# Mutating a nanobody against a Mariniradius HPt domain-containing protein

The starting design was a nanobody (VHH) modelled against a largely helical surface of an HPt domain-containing protein from Mariniradius.

Target sequence, possibly one domain of the protein: MSTNPPPVNFDRVEEMAEGDADFRAELISALFKSLSELKEKYLEGAEKHDLEILSQIRHKVKPALALFEIQTVESIIQEGKQILQNQGFGEAFLEHLAQFLDAIDDAVAVVEAELGNTPEA

Starting nanobody: EVQLVESGGGLVQPGGSLRLSCAASGGTLRNLVIGWFRQAPGKEREFVAAILMSVGITAYADSVKGRFTISADNSKNTAYLQMNSLKPEDTAVYYCAKIERGQATDWGQGTLVTVSS

Predicted structure:
């Protein structure tokens, strides 16, 4: 078994769902939508050099990232905030974006696969 | 590691244009950040432009904004630097490199651009 933590902690999903298959499906779907919105808005803010879009999406997704223990993505967006404060929109921020894309795509992929495993109600 | 090969350098008159290519192969190409740098004789290597290949988001040095455009063709894993309105001070060896952890690595061999009457 791998000793590396997964991008998403599905034990948290199971704990919250308490065996309710319909509620479990809702949690996974909501997480997928939250991660998808994070990716979309973060890239939009980065392309437009729009600090407000970036701040709003960081704030909006923080509860979900904490609840589902998506620590890698959470850490990366906080590092991005520091890079922008210290260096602005430059080459360091582009490298940060590459790290963000790696992390968010990994998280989205496992959540999307879990949606495919969700039984029909 | 990533292998980077530059091409497209040459001699051009002031006001002219050139397009440089940086073809990437080998290594991990996922969300690759490619930067163009240049070094004029007697000067330190300086940043010109960079692109996050997968999504096309770019950054430029102030000295080239509005004149240079960096782009990507992901079907060829190639970044392009379109250089317009060239000036004698743009004369340099142009290098592409992978940008990772705040450092430029996996440098190409360089391509000479000379802007002269």
């Amino acid at each position: 078994m791998s000793t590396n933590p997964p991008p998403v902690n599905f034990d948290r999903v199971e704990e919250m769902a308490e065996g309710d298959a319909d509620f479990r499906a809702e949690l996974i779907s909501a997480l997928f939508k939250s991660l998808s919105e994070l990716k979309e808005k973060y890239l939009e803010g980065a392309e437009k050099h729009d600090l407000e879009i970036l701040s709003q999406i960081r704030h909006k997704v923080k509860p979900a990232l904490a609840l589902f223990e998506i620590q890698t993505v959470e850490s990366i967006i906080q590092e991005g905030k520091q890079i922008l404060q210290n260096q602005g929109f430059g080459e360091a921020f582009l490298e940060h974006l590459a790290q963000f894309l790696d992390a968010i795509d990994d998280a989205v992929a496992v959540v999307e696969a879990e949606l495919g495993n969700t039984p029909e109600a | 590691e990533v292998q980077l090969v530059e091409s497209g350098g040459g001699l051009v008159q002031p006001g002219g244009s050139l397009r440089l290519s940086c073809a990437a192969s080998g290594g991990t190409l996922r969300n690759l950040v490619i930067g163009w740098f240049r070094q004029a004789p007697g000067k330190e290597r300086e940043f010109v432009a960079a692109i996050l290949m997968s999504v096309g988001i770019t950054a430029y040095a102030d000295s080239v904004k509005g004149r240079f455009t960096i782009s990507a063709d992901n079907s060829k894993n190639t970044a392009y630097l379109q250089m317009n309105s060239l000036k004698p001070e743009d004369t340099a060896v142009y290098y592409c490199a992978k940008i990772e952890r705040g450092q430029a690595t996996d440098w190409g061999q360089g391509t000479l651009v000379t802007v002269s009457s």

All structures and changes in binding were computed, not measured. Numbering is sequential along each chain and follows no antibody scheme.

In CDR2, L52, V55, I57 and A59 covered a hydrophobic patch centred on target L94, L97, A98 and L101. Acidic residues flanked this patch. On one side, CDR1 R30 formed salt bridges with target D102 and D106, and N31 hydrogen-bonded to D102. On the other, framework F47 lay against target E91, and CDR3 I99 against E91 and E95.

Each candidate was made from the best design so far, called the parent. Mutated residues always belong to the nanobody, and their contact partners to the target.

## L52E + I57L + E100D + R101G

L52 and I57 had rested on the hydrophobic patch, E100 had grazed target E95, and the R101 backbone had hydrogen-bonded to E95. Under these mutations, predicted binding was far worse. No reliable pose emerged. Burying a glutamate among leucines was a plausible cause, though it was not tested alone.

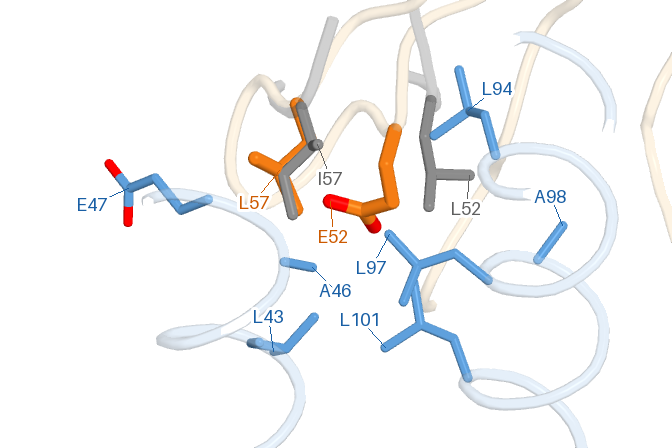
I57L and L52E near target E47, L94, L97 and L101, with old side chains gray, new ones orange and target residues blue. Throughout, dashed lines are the polar contacts of just the one model drawn; a bond that most other predictions lack is treated as absent in the text.

## R30K + L52W + S54F + R101P

R30 had paired with target D102 and D106, L52 had sat on the patch, S54 had skimmed L101, and R101 had bonded to E95. This form was predicted to grip the target far less tightly. It could not be placed with confidence. Aromatic crowding or proline's lack of a backbone NH may have contributed.

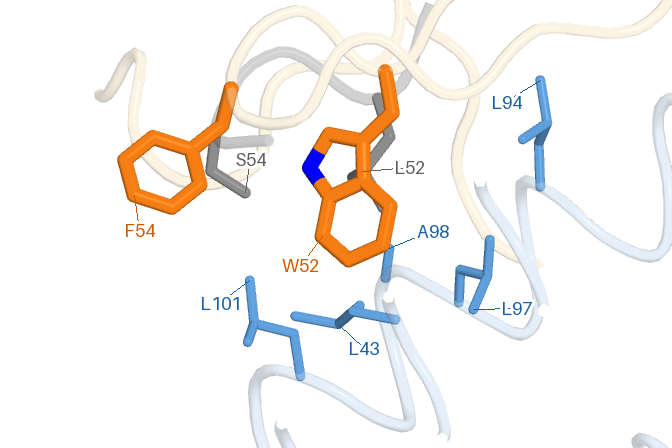
L52W and S54F beside target L94, L97, A98 and L101.

## R30H + N31K + A50R + E100R

R30 and N31 had engaged target D102, while A50 and E100 had only brushed L94 and E95, respectively. Of parent and variant, the better predicted binder was the parent, by far. The variant's placement was uncertain, leaving no contacts to explain the loss.

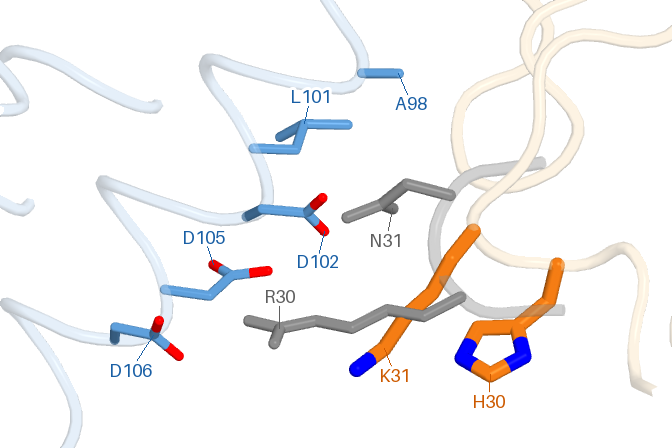
N31K and R30H, laid onto the parent's pose, near target D102, D105 and D106.

## L52P

L52 had pressed against target L97, A98 and L101. With L52P introduced, predicted affinity fell sharply. No dependable pose was found. Proline probably covered less of the patch and may have distorted CDR2.

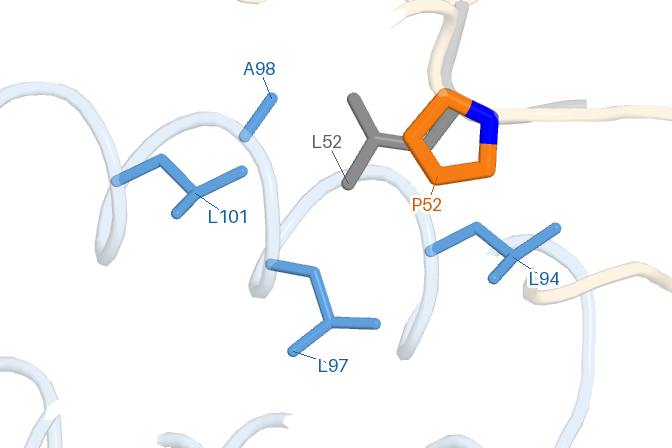
L52P facing target L94, L97, A98 and L101.

## L52I

The same leucine, lying on target L97, A98 and L101, was exchanged for its isomer. Under L52I, predicted binding was better, and the candidate became the parent.

I52 kept those contacts and added L94, suggesting that its branching suited the patch. Elsewhere, nanobody N31 gained a hydrogen bond to target D105 but lost its packing against A98, V33 eased away from L94, and R101 lost its bond to E95.

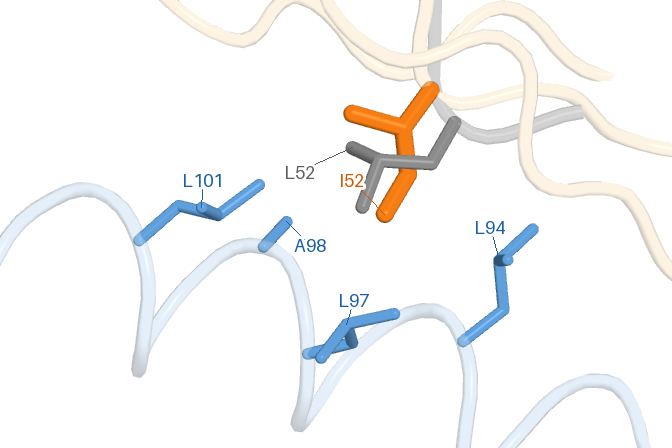
L52I facing target L94, L97, A98 and L101.

## N31D + I51Q + I52F + T58G

N31 had bonded to target D102 and D105, I52 had spanned the patch, and I51 and T58 had grazed L94. This form was expected to hold the target far less tightly. Its pose was unresolved. Repulsion between aspartates and extra bulk at position 52 were both possible causes.

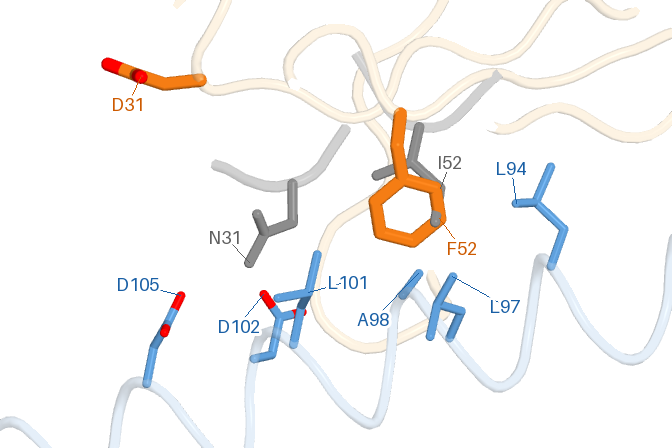
I52F and N31D near target L97, L101, D102 and D105.

## I51V

I51, in CDR2, had made only marginal contact with target L94. Between parent and I51V variant, neither was clearly the better predicted binder, so the parent was kept. V51 was equally peripheral, suggesting that the lost methyl group mattered little.

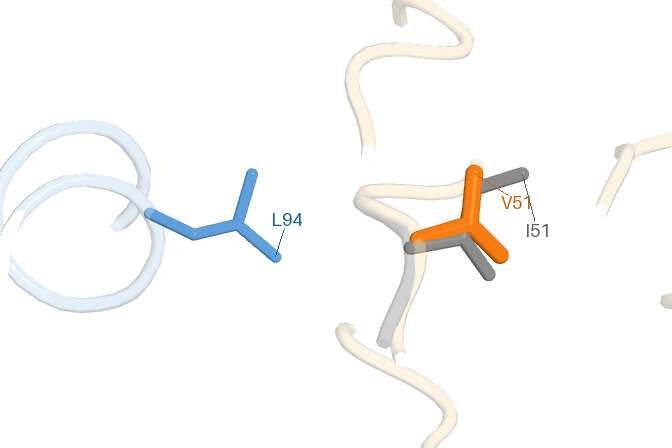
I51V beside target L94.

## V33I

V33, in CDR1, had lightly touched target L94 and A98. With V33I introduced, computed affinity fell. I33 packed against L94, E95 and A98, so contact increased and did not explain the decline.

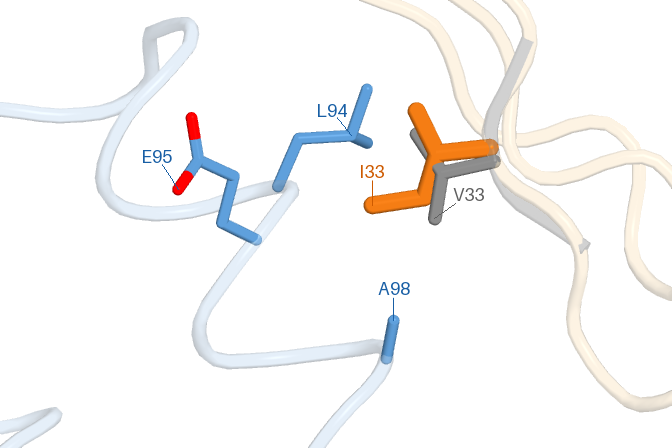
V33I beside target L94, E95 and A98.

## R30Q + A50V + I52V + I99L

R30 had bridged to target D102 and D106, A50 had skimmed L94, I52 had covered the patch, and I99 had leaned on E95. Under these mutations, modelled binding was far worse. No trustworthy pose resulted. Losing the arginine's charge and shortening residue 52 could each have contributed.

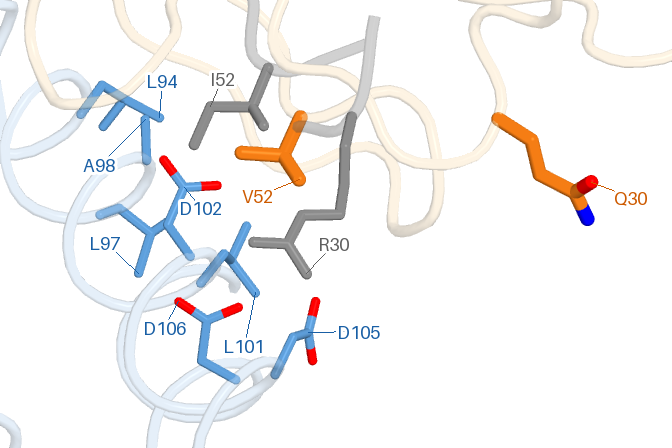
I52V and R30Q near target L94, L101, D102 and D106.

## N31L

N31 had touched target L101 and hydrogen-bonded to D102 and D105. The N31L form was predicted to grip the target far less tightly. L31 lay against L101 and D102 but made neither hydrogen bond, probably leaving carboxylates partly buried without a polar partner.

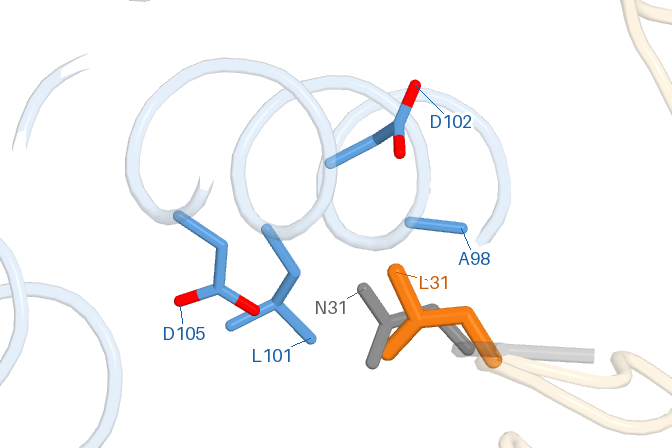
N31L beside target L101, D102 and D105.

## I52F

I52 had contacted target L94, L97, A98 and L101. Of parent and I52F variant, the parent was by far the better predicted binder.

F52 kept these contacts except L94. Nanobody R30 lost its salt bridge to target D106, N31 its bond to D105, and V55 its packing against L101. Nanobody I57 gained contact with target A46, and the T58 backbone bonded to H49. The ring seemed to have shifted the nanobody on the target.

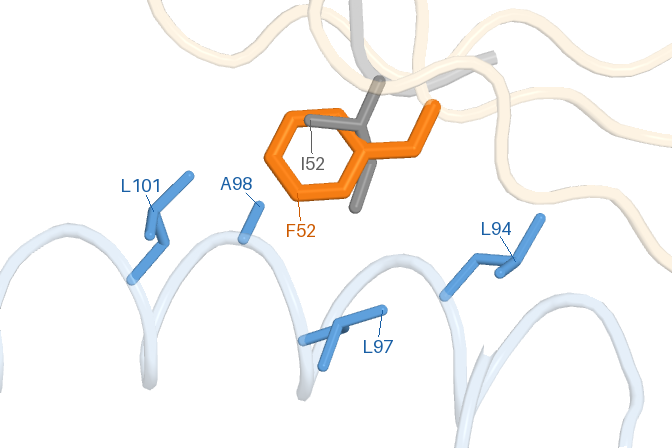
I52F facing target L94, L97, A98 and L101.

## I99K

I99, in CDR3, had set a hydrophobic side chain against target E95. With I99K introduced, predicted affinity rose, and the mutation joined L52I in the parent. K99 lay along E91 and E95 and formed salt bridges with both, so complementary charge was the likely reason.

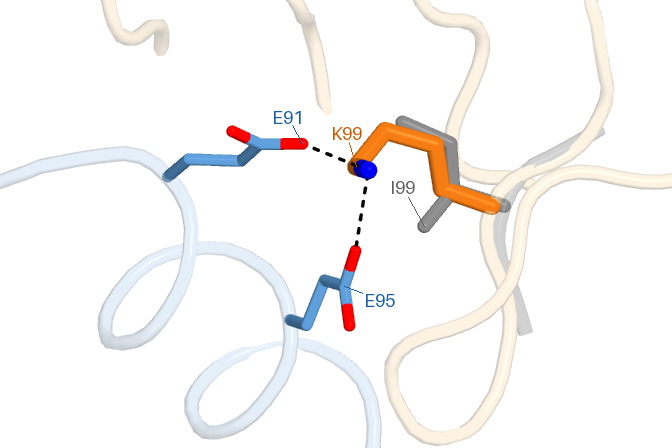
I99K beside target E91 and E95.

## L29G

L29, in CDR1, had no persistent contact with the target. Under L29G, predicted binding was essentially unaffected, and the parent was retained. G29 also lacked lasting contact, consistent with a position outside the interface.

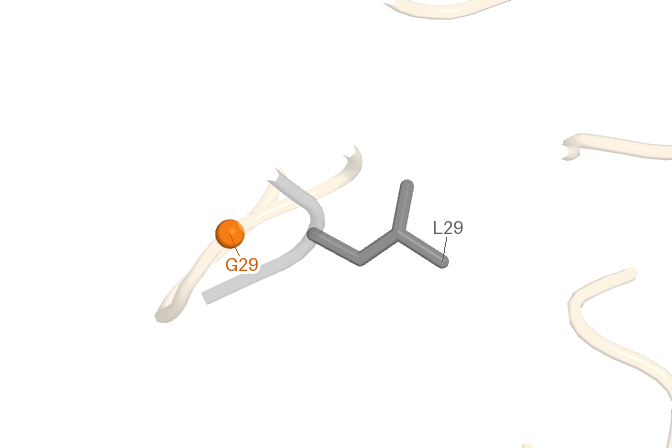
L29G, with no target residue close enough to be drawn.

## L32Y + V33I + I34L + Q103R

L32 and I34 had made no stable target contact, V33 had brushed L94 and A98, and Q103 had grazed E95. This form was predicted to grip the target more tightly, and all four mutations were carried forward.

Only I33 consistently touched the target, at L94, E95 and A98. Nanobody R30 gained packing against target D102, and F37 against E91. Nanobody K99 lost packing against E91 but kept its salt bridges, and G102 lost a backbone hydrogen bond to E95. Because V33I alone had been unfavorable in an earlier parent, its effect may have depended on context, and no single mutation could be credited.

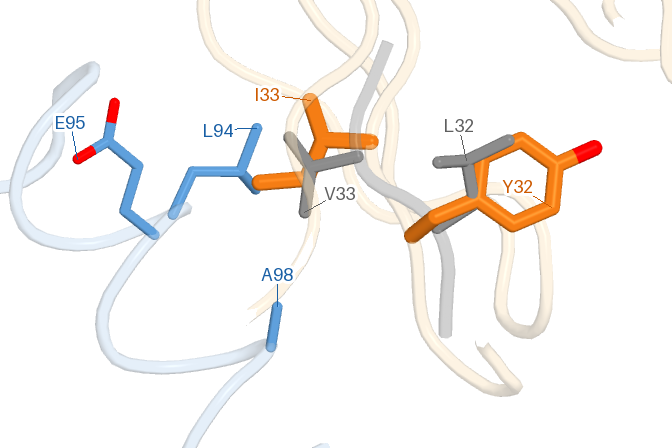
V33I and L32Y with target L94, E95 and A98.

## I33Q + V55I + I57W + R101Y

I33 had contacted target L94, E95 and A98; V55 had met L101; I57 had rested on L43, E47 and L97; and R101 had skimmed Q99 and D102. Of parent and variant, the better predicted binder was the parent.

W57 reached target A46, F89, F93, L94 and L97 and hydrogen-bonded to the A46 backbone. I55 added L97, Y101 met D102, and Q33 lost E95. Nanobody A50 gained contact with target L94, but R30 lost its packing and salt bridge with D102, and F37 lost E91. Losses on the acidic flanks may have outweighed the broader hydrophobic contact.

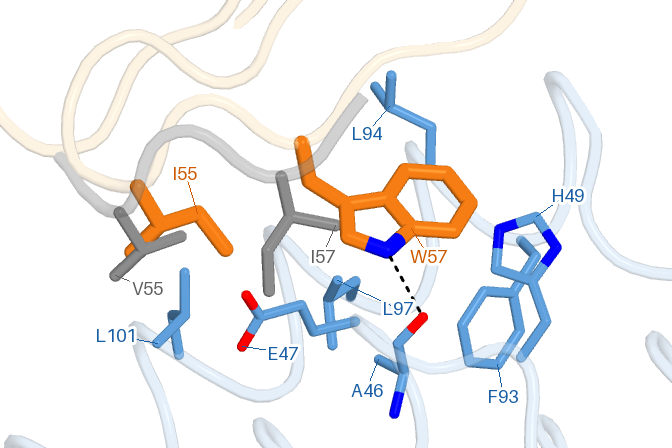
I57W and V55I near target A46, F93, L94, L97 and L101.

## R101K

R101, in CDR3, had only glancing contact with target Q99 and D102. With R101K introduced, predicted affinity held about steady, and the parent was kept. K101 just reached D102, so preserving the charge at this marginal site probably changed little.

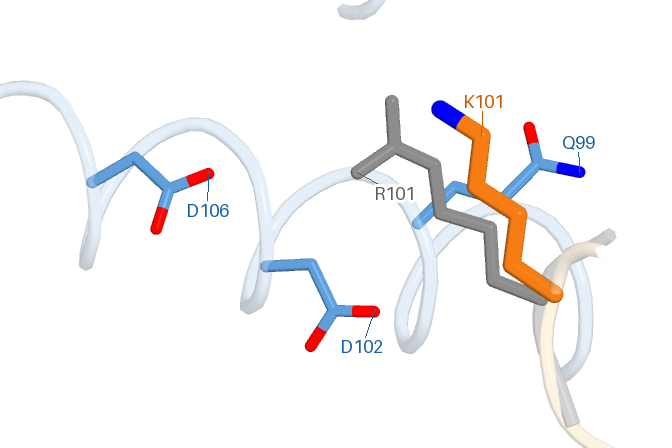
R101K near target Q99, D102 and D106.

## L32Y + V33I + I34L + L52I + I99K + Q103R

The best design overall carried these six mutations. Its interface was modelled with confidence, and it was predicted to bind far better than the starting nanobody.

Final sequence: EVQLVESGGGLVQPGGSLRLSCAASGGTLRNYILGWFRQAPGKEREFVAAIIMSVGITAYADSVKGRFTISADNSKNTAYLQMNSLKPEDTAVYYCAKKERGRATDWGQGTLVTVSS

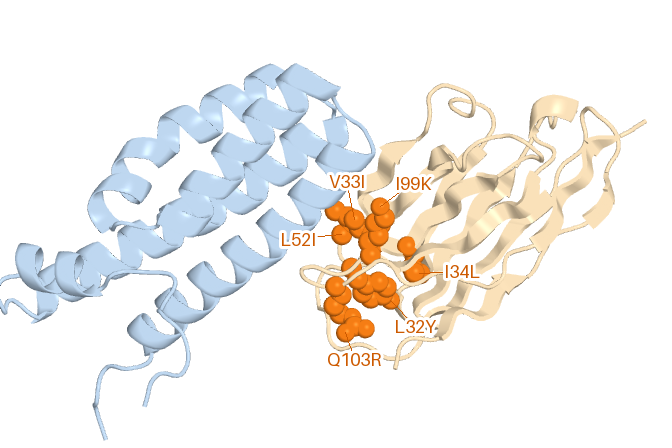
The final complex, with the target pale blue, the nanobody pale orange and side chains that differ from the start as orange spheres.

The predictions favored a compact hydrophobic centre with polar partners on both sides. On the patch formed by target L94, L97, A98 and L101, isoleucine was the best residue tried at nanobody position 52, supported by I33, V55, I57 and A59. Toward target D102, D105 and D106, they favored keeping the positive R30 and the hydrogen-bonding N31. Toward target E91 and E95, they favored lysine at position 99, with framework F37 and F47 lying against E91.

They disfavored proline or phenylalanine at position 52 and leucine at position 31, while the mutations tried alone at 29, 51 and 101 made little difference. Added contact did not reliably improve predicted binding, particularly when salt bridges or hydrogen bonds to the target's aspartates were lost.